Substitutions in a nanobody against a carrier domain-containing protein

The target was a carrier domain-containing protein from Gammaproteobacteria, possibly a single domain of it. The binding site lay mostly on helices, with a few loop residues, and mixed aromatic side chains with polar and charged ones.

Target sequence: MERRRQIKQFVLQNFLFSDKEDAIDDHDSLIRGGIVDSTGIHELILFLEQNYQISVTPEEMTPATFDSIHSVDAFVTRKLLA

Starting nanobody sequence: QVKLEESGGGLVQAGRSLRLSCAASEHTDSIVRMGWFRQAPGKERESVAVITIGSGTASYADSVKGRFTISRDNAKKTLYLQMNSLKPEDTAVYYCAAKTSDIYAPPSWGQGTQVTVSS

Structure prediction before any mutation:
């Protein structure tokens, strides 16, 4: 829960220029919604790697992995438990 | 911190055009994303248009698509908003914002410029 909130706040601040948690739903598509482009995916990955001390491989860089706050949080959870 | 200064606001008749400018200074080479936002009296601030620096990919609120164009002059470090076919509903204070490559830094905001569209 706290990690998902941190990821959501990053998305809100960096891509939506907002501090309002209801500006996006955790299941909304970041890519199809036009919120995050290819440059933005790299910014998000850098945030995840630095903030959670994980390493994201090219094989893991799939649209399904990064298409929502919920899927990003699930991915980070899996990386931290491995 | 990026410093932003908006200009070009004013009073204009519906159907006419305005061009807003936002001059950026300090840390401008690190800017990765800029945008125009607006806030009408009694309403929350809303996104109008956002542009990714480098790629030039732009997005727009549905209410302004086809009428407004965001652009940037990289040499002058200036962001523009061309506002055509203005409506009374476009009346607001318009803010410029910028986000740098420092992923932990919050966006920087300008002071705003008033746009008033009379019917």
């Amino acid at each position: 829960m706290e990690r998902r909130r941190q990821i959501k706040q990053f998305v809100l601040q960096n891509f939506l220029f907002s501090d309002k948690e209801d500006a996006i739903d955790d299941h909304d598509s970041l890519i199809r919604g036009g919120i995050v482009d290819s440059t933005g995916i790299h910014e998000l990955i850098l945030f995840l790697e630095q903030n959670y001390q994980i390493s994201v491989t090219p094989e893991e860089m799939t649209p399904a992995t990064f298409d929502s706050i919920h899927s990003v949080d699930a991915f980070v959870t899996r990386k931290l438990l491995a | 911190q990026v410093k932003l200064e908006e200009s070009g606001g004013g009073l204009v008749q519906a159907g006419r055009s305005l061009r807003l400018s936002c001059a950026a200074s300090e840390h401008t080479d690190s800017i990765v994303r800029m945008g125009w936002f607006r806030q009408a009296p009694g309403k929350e601030r809303e996104s109008v248009a956002v542009i990714t620096i480098g790629s030039g990919t732009a997005s727009y609120a549905d209410s302004v698509k086809g009428r407004f164009t965001i652009s940037r002059d990289n040499a002058k470090k200036t962001l523009y908003l061309q506002m055509n076919s203005l409506k009374p509903e476009d009346t607001a204070v318009y803010y410029c914002a910028a986000k740098t490559s420092d992923i932990y830094a919050p966006p920087s905001w300008g002071q705003g410029t008033q746009v008033t569209v009379s019917s």

Nothing was measured in a laboratory: every structure and every effect came from computational prediction. Residues are numbered sequentially along each chain, not by an antibody convention.

In the starting model, the binder surrounded target Phe17 with Arg33 from CDR1, Phe37 and Trp109 from the framework, and Ala97, Lys99 and Pro107 from CDR3. Binder Ile103 and Tyr104 met a hydrophobic patch around target Phe47, while CDR2 reached target Asp37. Each step altered the working design, meaning the best design so far, and was compared with it.

The first step combined Thr52→Ile in CDR2 with Ile103→Thr and Tyr104→Met in CDR3, and the call was that predicted binding went down. Isoleucine lacked the hydroxyl with which Thr52 had hydrogen-bonded to target Asp37. Thr103 kept target Phe10 and gained a backbone hydrogen bond to Asn14, but gave up Leu46 and Phe47, and Met104 also lost Phe47. Poorer coverage of the hydrophobic patch was a plausible cause, though no single substitution could be blamed. The starting sequence remained the working design.

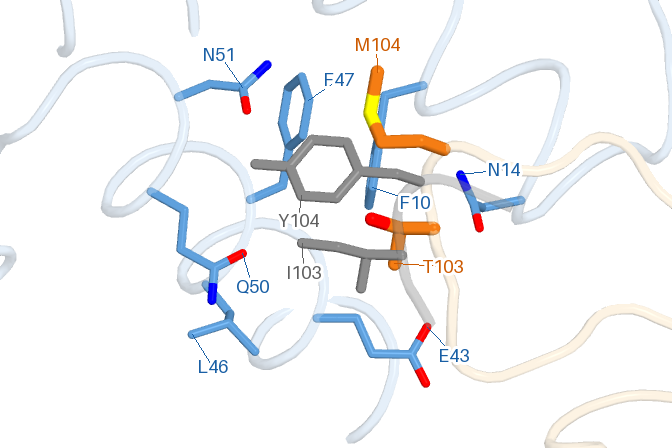
Ile103→Thr and Tyr104→Met are shown with old side chains in gray, new ones in orange, and target residues including Phe10, Leu46 and Phe47 in blue. The close-ups each come from a single predicted structure, whose polar contacts are dashed; only those that persist from model to model count as bonds in the text.

It seemed from the prediction that Arg33→Lys, in CDR1, left affinity for the target far lower. The arginine had formed a salt bridge with target Glu43, hydrogen-bonded to the backbone of Asn14 and rested against Phe15 and Phe17. With lysine, the binder could not be placed reliably. Positive charge alone was apparently insufficient, perhaps because arginine's flat guanidinium group can donate hydrogen bonds in several directions while lying against aromatic rings.

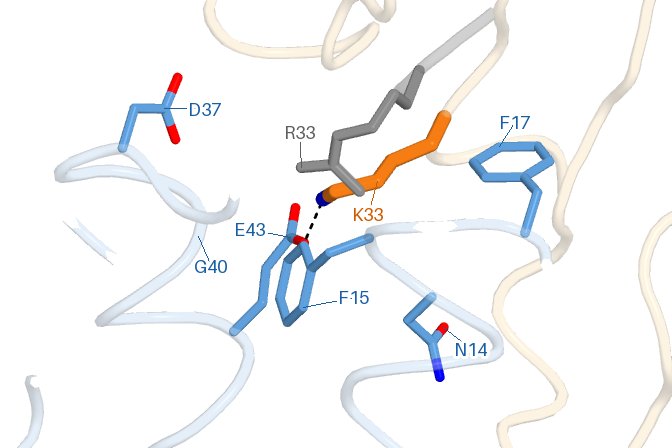
Arg33→Lys is shown with target Asn14, Phe15, Phe17 and Glu43.

For Thr52→Ala in CDR2 with Lys99→Met and Ile103→Ser in CDR3, the direction of predicted binding was steeply downward. No dependable complex emerged, so only the old contacts offered clues. Alanine could not replace the threonine's hydrogen bond to target Asp37, methionine lacked the amine that had bonded to target Asn14, and serine offered little to the hydrophobic patch. Any of these losses might have contributed.

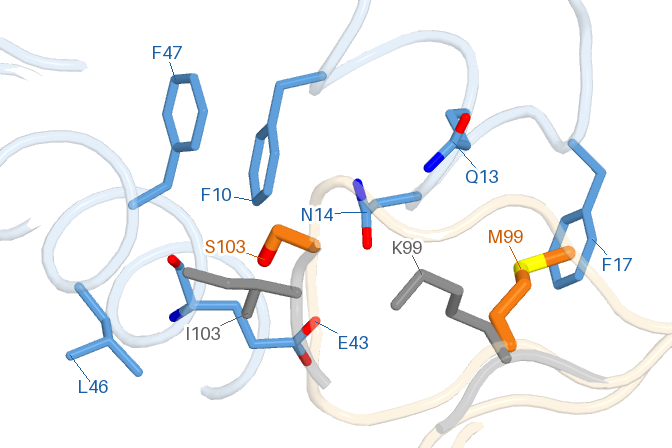
Ile103→Ser and Lys99→Met are laid onto the earlier design's pose, near target Phe10, Asn14, Phe17 and Phe47.

Bearing the Arg33→Ser substitution, the binder was predicted to bind much less strongly, and its position on the target became uncertain. Serine is short and uncharged, so it probably could not bridge target Asn14 and Glu43 or cover the neighboring phenylalanines. Together with the lysine result, this suggested that the site depended on arginine's particular reach and shape.

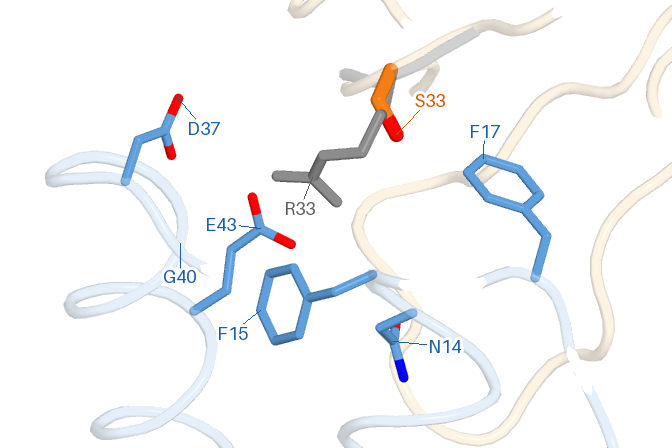
Arg33→Ser is laid onto the earlier design's pose, beside target Asn14, Phe15, Phe17 and Glu43.

The variant with Pro107→Trp in CDR3 was computed to be far looser than the working design. Proline had fitted against target Gln13 and Phe17, whereas the tryptophan variant had no convincing bound arrangement. The large indole may have crowded the pocket around Phe17, or the loop may have needed proline's rigidity.

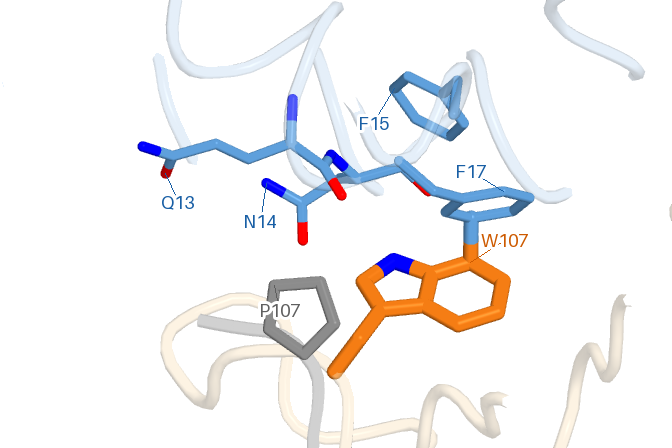
Pro107→Trp is shown with target Gln13, Asn14, Phe15 and Phe17.

Following Val32→Leu, Thr52→Val and Ala97→Thr, one in each CDR, the modelled complex was much less stable. Its geometry was too uncertain to read. Val32 had only grazed target Glu43, but Thr52 had bonded to Asp37 and Ala97 had sat against Phe17. Valine keeps threonine's shape without its hydroxyl, while threonine at 97 would bring bulk and polarity next to an aromatic ring. Both were possible costs.

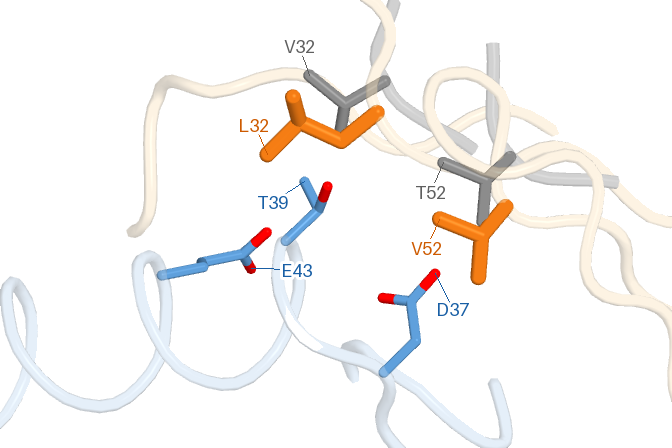
Thr52→Val and Val32→Leu are shown with target Asp37, Thr39 and Glu43.

The call for Val32→Tyr and Arg33→Thr in CDR1, with Tyr104→Phe in CDR3, was that predicted binding fell sharply. No trustworthy placement was found. Threonine could not reproduce the arginine's salt bridge to target Glu43, and the single substitutions at 33 suggested that losing arginine was explanation enough. The effects of enlarging residue 32, or of removing a hydroxyl from the ring beside target Phe47, stayed hidden.

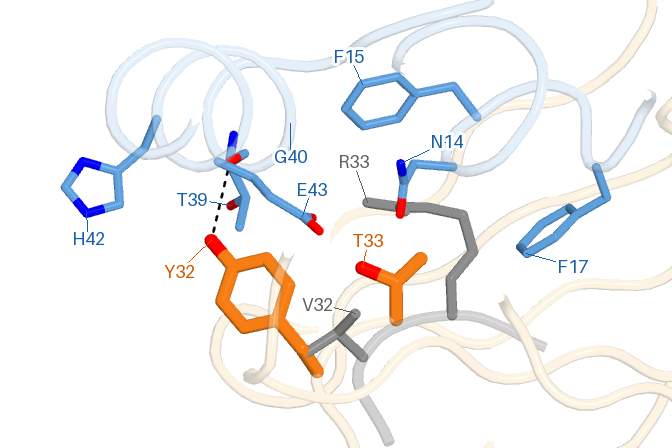
Arg33→Thr and Val32→Tyr are shown with target Asn14, Phe17, His42 and Glu43.

In the model, Ala98→Phe in CDR3 seemed to leave affinity about where it was. Both residues made only marginal contact with target Phe17, so the added ring supplied little new interface. Elsewhere, binder Glu44 gained a salt bridge to target Lys20, and binder Ser55 took over from Thr52 in hydrogen-bonding to target Asp37, while some packing against target Phe47 and Gln13 disappeared. These shifts may have cancelled out. The working design was still the starting sequence.

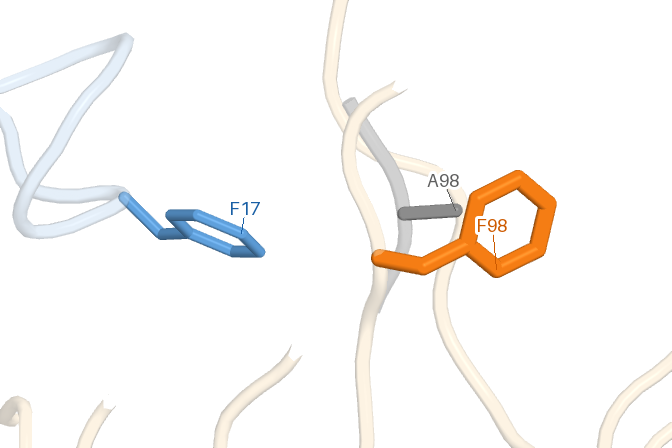
Ala98→Phe is shown with target Phe17.

For Ile103→Leu in CDR3, the direction of predicted binding was upward. Leucine retained the contacts with target Phe10, Leu46 and Phe47 and also reached Glu43, while neighboring binder Tyr104 gained a hydrogen bond to target Asn51. Leucine and isoleucine are the same size, but leucine branches one carbon farther from the backbone, which probably suited the shape of the patch better. Leu103 entered the working design.

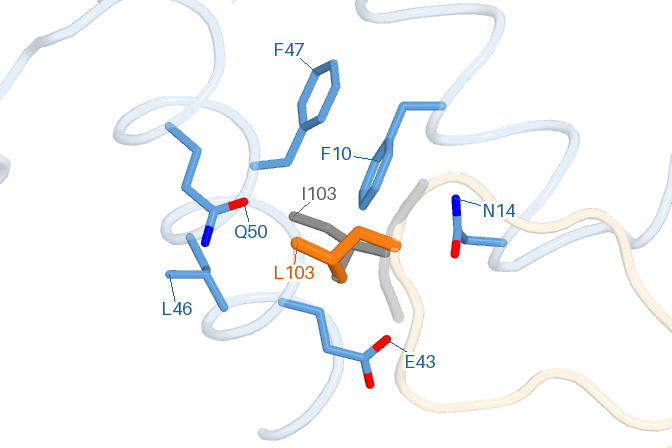
Ile103→Leu is shown with target Phe10, Glu43, Leu46 and Phe47.

With Leu103→Lys, the binder was expected to hold the target much less strongly. Lysine still lay against target Phe10 and Phe47, and it hydrogen-bonded to Gln50 and, through its backbone, to Asn14. However, it lost Glu43 and Leu46, binder Tyr104 left target Phe47, and binder Thr52 lost its bond to target Asp37. The new hydrogen bonds apparently did not repay the cost of putting a charge on a hydrophobic surface. Leucine stayed.

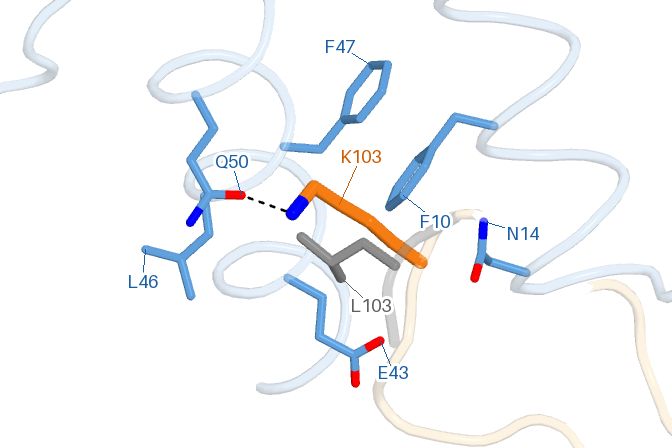
Leu103→Lys is shown with target Phe10, Asn14, Leu46, Phe47 and Gln50.

A variant carrying Val50→Trp and Thr52→Pro in CDR2, plus Tyr104→Gly and Pro107→Gly in CDR3, was predicted to be far looser than the working design. It could not be positioned with any certainty. The glycines removed side chains that had met target Phe47, Asn51, Gln13 and Phe17, and probably made the loop more flexible. Proline removed the hydroxyl facing target Asp37, and tryptophan added bulk where valine had just skimmed Phe17. Their separate shares were unknown.

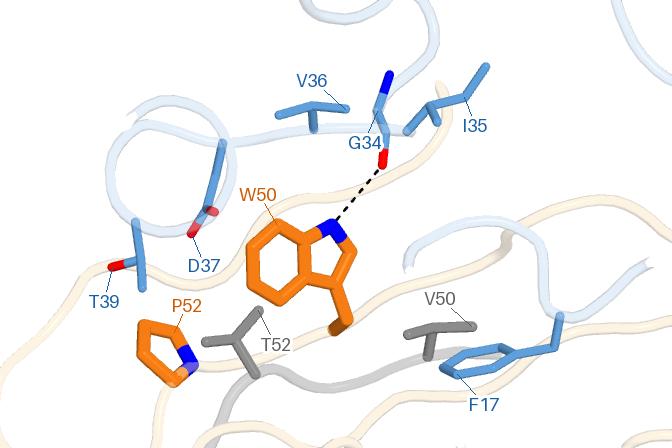
Val50→Trp and Thr52→Pro are shown with target Phe17, Asp37 and Thr39.

Following Ser59→Thr in CDR2 with Leu103→Met and Ala105→Ile in CDR3, the complex was computed to be less stable. Thr59 made fuller contact with target Gly34. Met103 kept target Phe10, Leu46 and Phe47 but not Glu43, Ile105 lacked alanine's backbone hydrogen bond to target Gln13, and binder Tyr104 came off Phe47. The CDR3 losses seemed to outweigh the CDR2 gain, and none of these substitutions was kept.

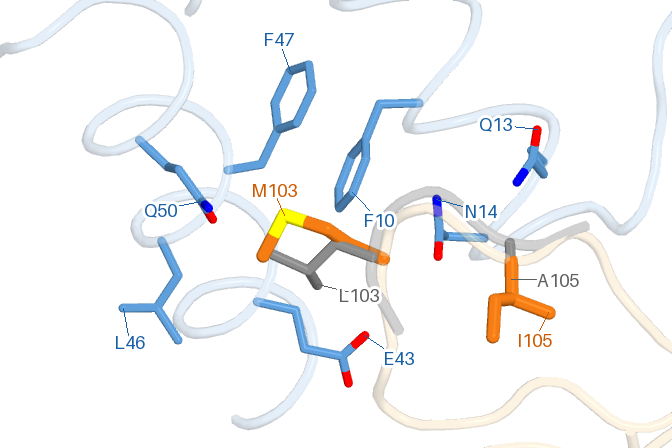
Leu103→Met and Ala105→Ile are shown with target Phe10, Gln13, Glu43, Leu46 and Phe47.

For Thr57→Asp and Ser59→Tyr in CDR2, together with Ala98→Ile in CDR3, the call was a drop in predicted binding. Tyr59 spread over target Leu16, Gly34 and Ile35, new hydrogen bonds appeared elsewhere, and residue 98 stayed at the fringe of target Phe17. Asp57, however, placed a negative charge against target Asp37. Repulsion between the carboxylates was the likeliest explanation, although it was not tested alone.

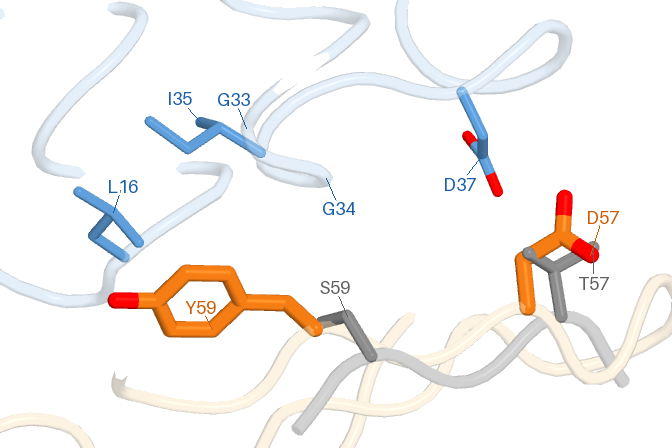
Ser59→Tyr and Thr57→Asp are shown with target Leu16, Gly34, Ile35 and Asp37.

It appeared that Arg33→Ala and Met34→Tyr in CDR1, with Tyr104→Leu and Ala105→Val in CDR3, left modelled affinity far lower. There was no credible complex to inspect. Alanine stripped away the arginine's many interactions, probably the main cost, and leucine could not make the tyrosine's hydrogen bond to target Asn51. Binder Met34 had made no consistent contact, and Ala105 had bonded to target Gln13 through its backbone, so the effects of replacing them were harder to judge.

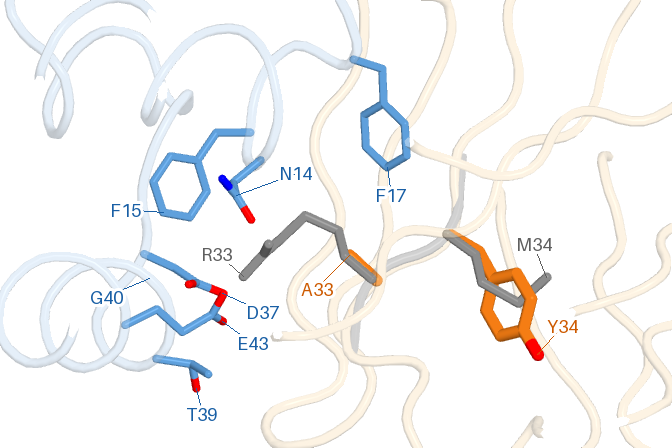
Arg33→Ala and Met34→Tyr are laid onto the earlier design's pose, near target Asn14, Phe15, Phe17 and Glu43.

With Gly54→Pro, Thr57→Ser and Ser59→Asn, all in CDR2, predicted binding moved upward. Pro54 brushed target Thr39, Ser57 remained in light contact with Asp37, and Asn59 settled against Gly34. Binder Ser55 gained a hydrogen bond to target Asp37, although Tyr104 lost its bond to target Asn51. Exchanging flexible glycine for proline may have steadied the loop, but the credit belonged to the group. All three joined the working design.

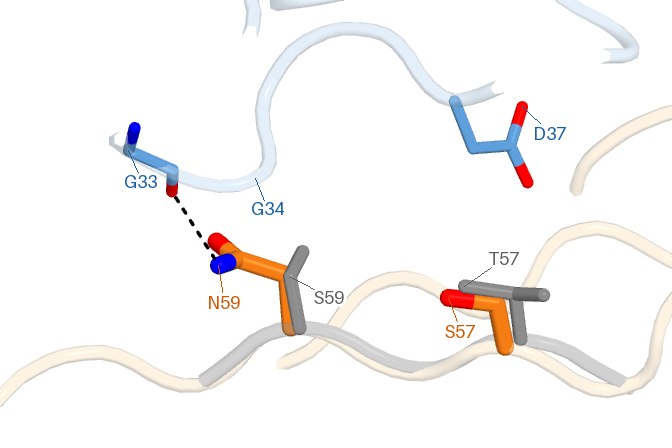
Ser59→Asn and Thr57→Ser are shown with target Gly33, Gly34 and Asp37.

Bearing Arg33→Lys, Ser55→Tyr, Leu103→Ile and Tyr104→His, spread across the CDRs, the binder was predicted to bind much less strongly. How it would sit on the target was unresolved. Lysine at 33 had already been very costly alone, and isoleucine at 103 reversed an earlier gain. The other substitutions replaced the serine bonded to target Asp37 and the tyrosine beside target Phe47, possibly adding to the damage. The set was discarded.

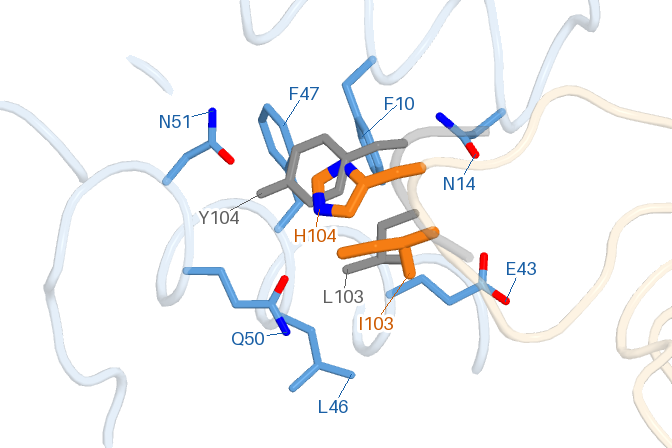
Leu103→Ile and Tyr104→His are shown with target Phe10, Leu46, Phe47 and Asn51.

The variant with Ser30→Asn in CDR1, Ala58→Thr in CDR2, and Ala105→Gly and Pro106→Lys in CDR3 was computed to be tighter than the working design. Residues 30 and 58 had no lasting target contact before or after. Gly105 lost what had become a faint contact with target Gln13, and Lys106, like the proline, only grazed it. Elsewhere, binder Ser57 replaced Thr52 as a hydrogen-bond partner of target Asp37, and Tyr104 regained its bond to target Asn51. The substituted residues' own contacts did not explain the gain, which may have come from loop shape. All four were kept.

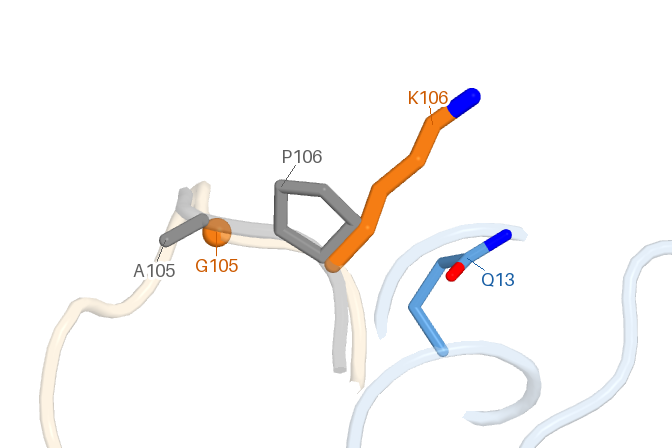
Pro106→Lys and Ala105→Gly are shown with target Gln13.

That step produced the best design overall, predicted to bind far better than the start and modelled with a confident interface. It carried Ser30→Asn, Gly54→Pro, Thr57→Ser, Ala58→Thr, Ser59→Asn, Ile103→Leu, Ala105→Gly and Pro106→Lys.

Final sequence: QVKLEESGGGLVQAGRSLRLSCAASEHTDNIVRMGWFRQAPGKERESVAVITIPSGSTNYADSVKGRFTISRDNAKKTLYLQMNSLKPEDTAVYYCAAKTSDLYGKPSWGQGTQVTVSS

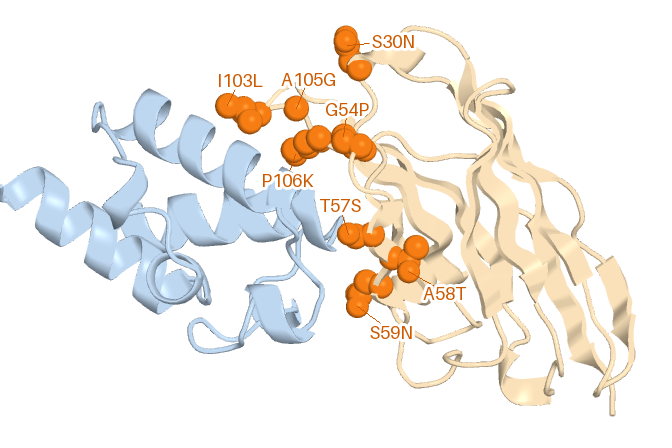
The whole final complex is shown with the target in pale blue, the binder in pale orange, and side chains that differ from the start as orange spheres.

The predictions favored a binder with arginine at 33, linking target Asn14, Phe15, Phe17 and Glu43. They favored an intact pocket around target Phe17, formed by binder Phe37, Ala97, Lys99, Pro107 and Trp109, although of these only Pro107 was tested alone. On the patch of target Phe10, Leu46 and Phe47, leucine fared best at 103, accompanied by Tyr104, whose ring met Phe47 and whose hydroxyl could reach Asn51. Around target Asp37 and Thr39, the preferred CDR2 offered small, neutral hydroxyl side chains at 52, 55 and 57 with proline at 54, a lesson drawn from combined substitutions. The predictions argued against replacing Arg33, even with lysine, against a bulky ring at 107, against polar or charged residues at 103, and probably against a negative charge facing target Asp37.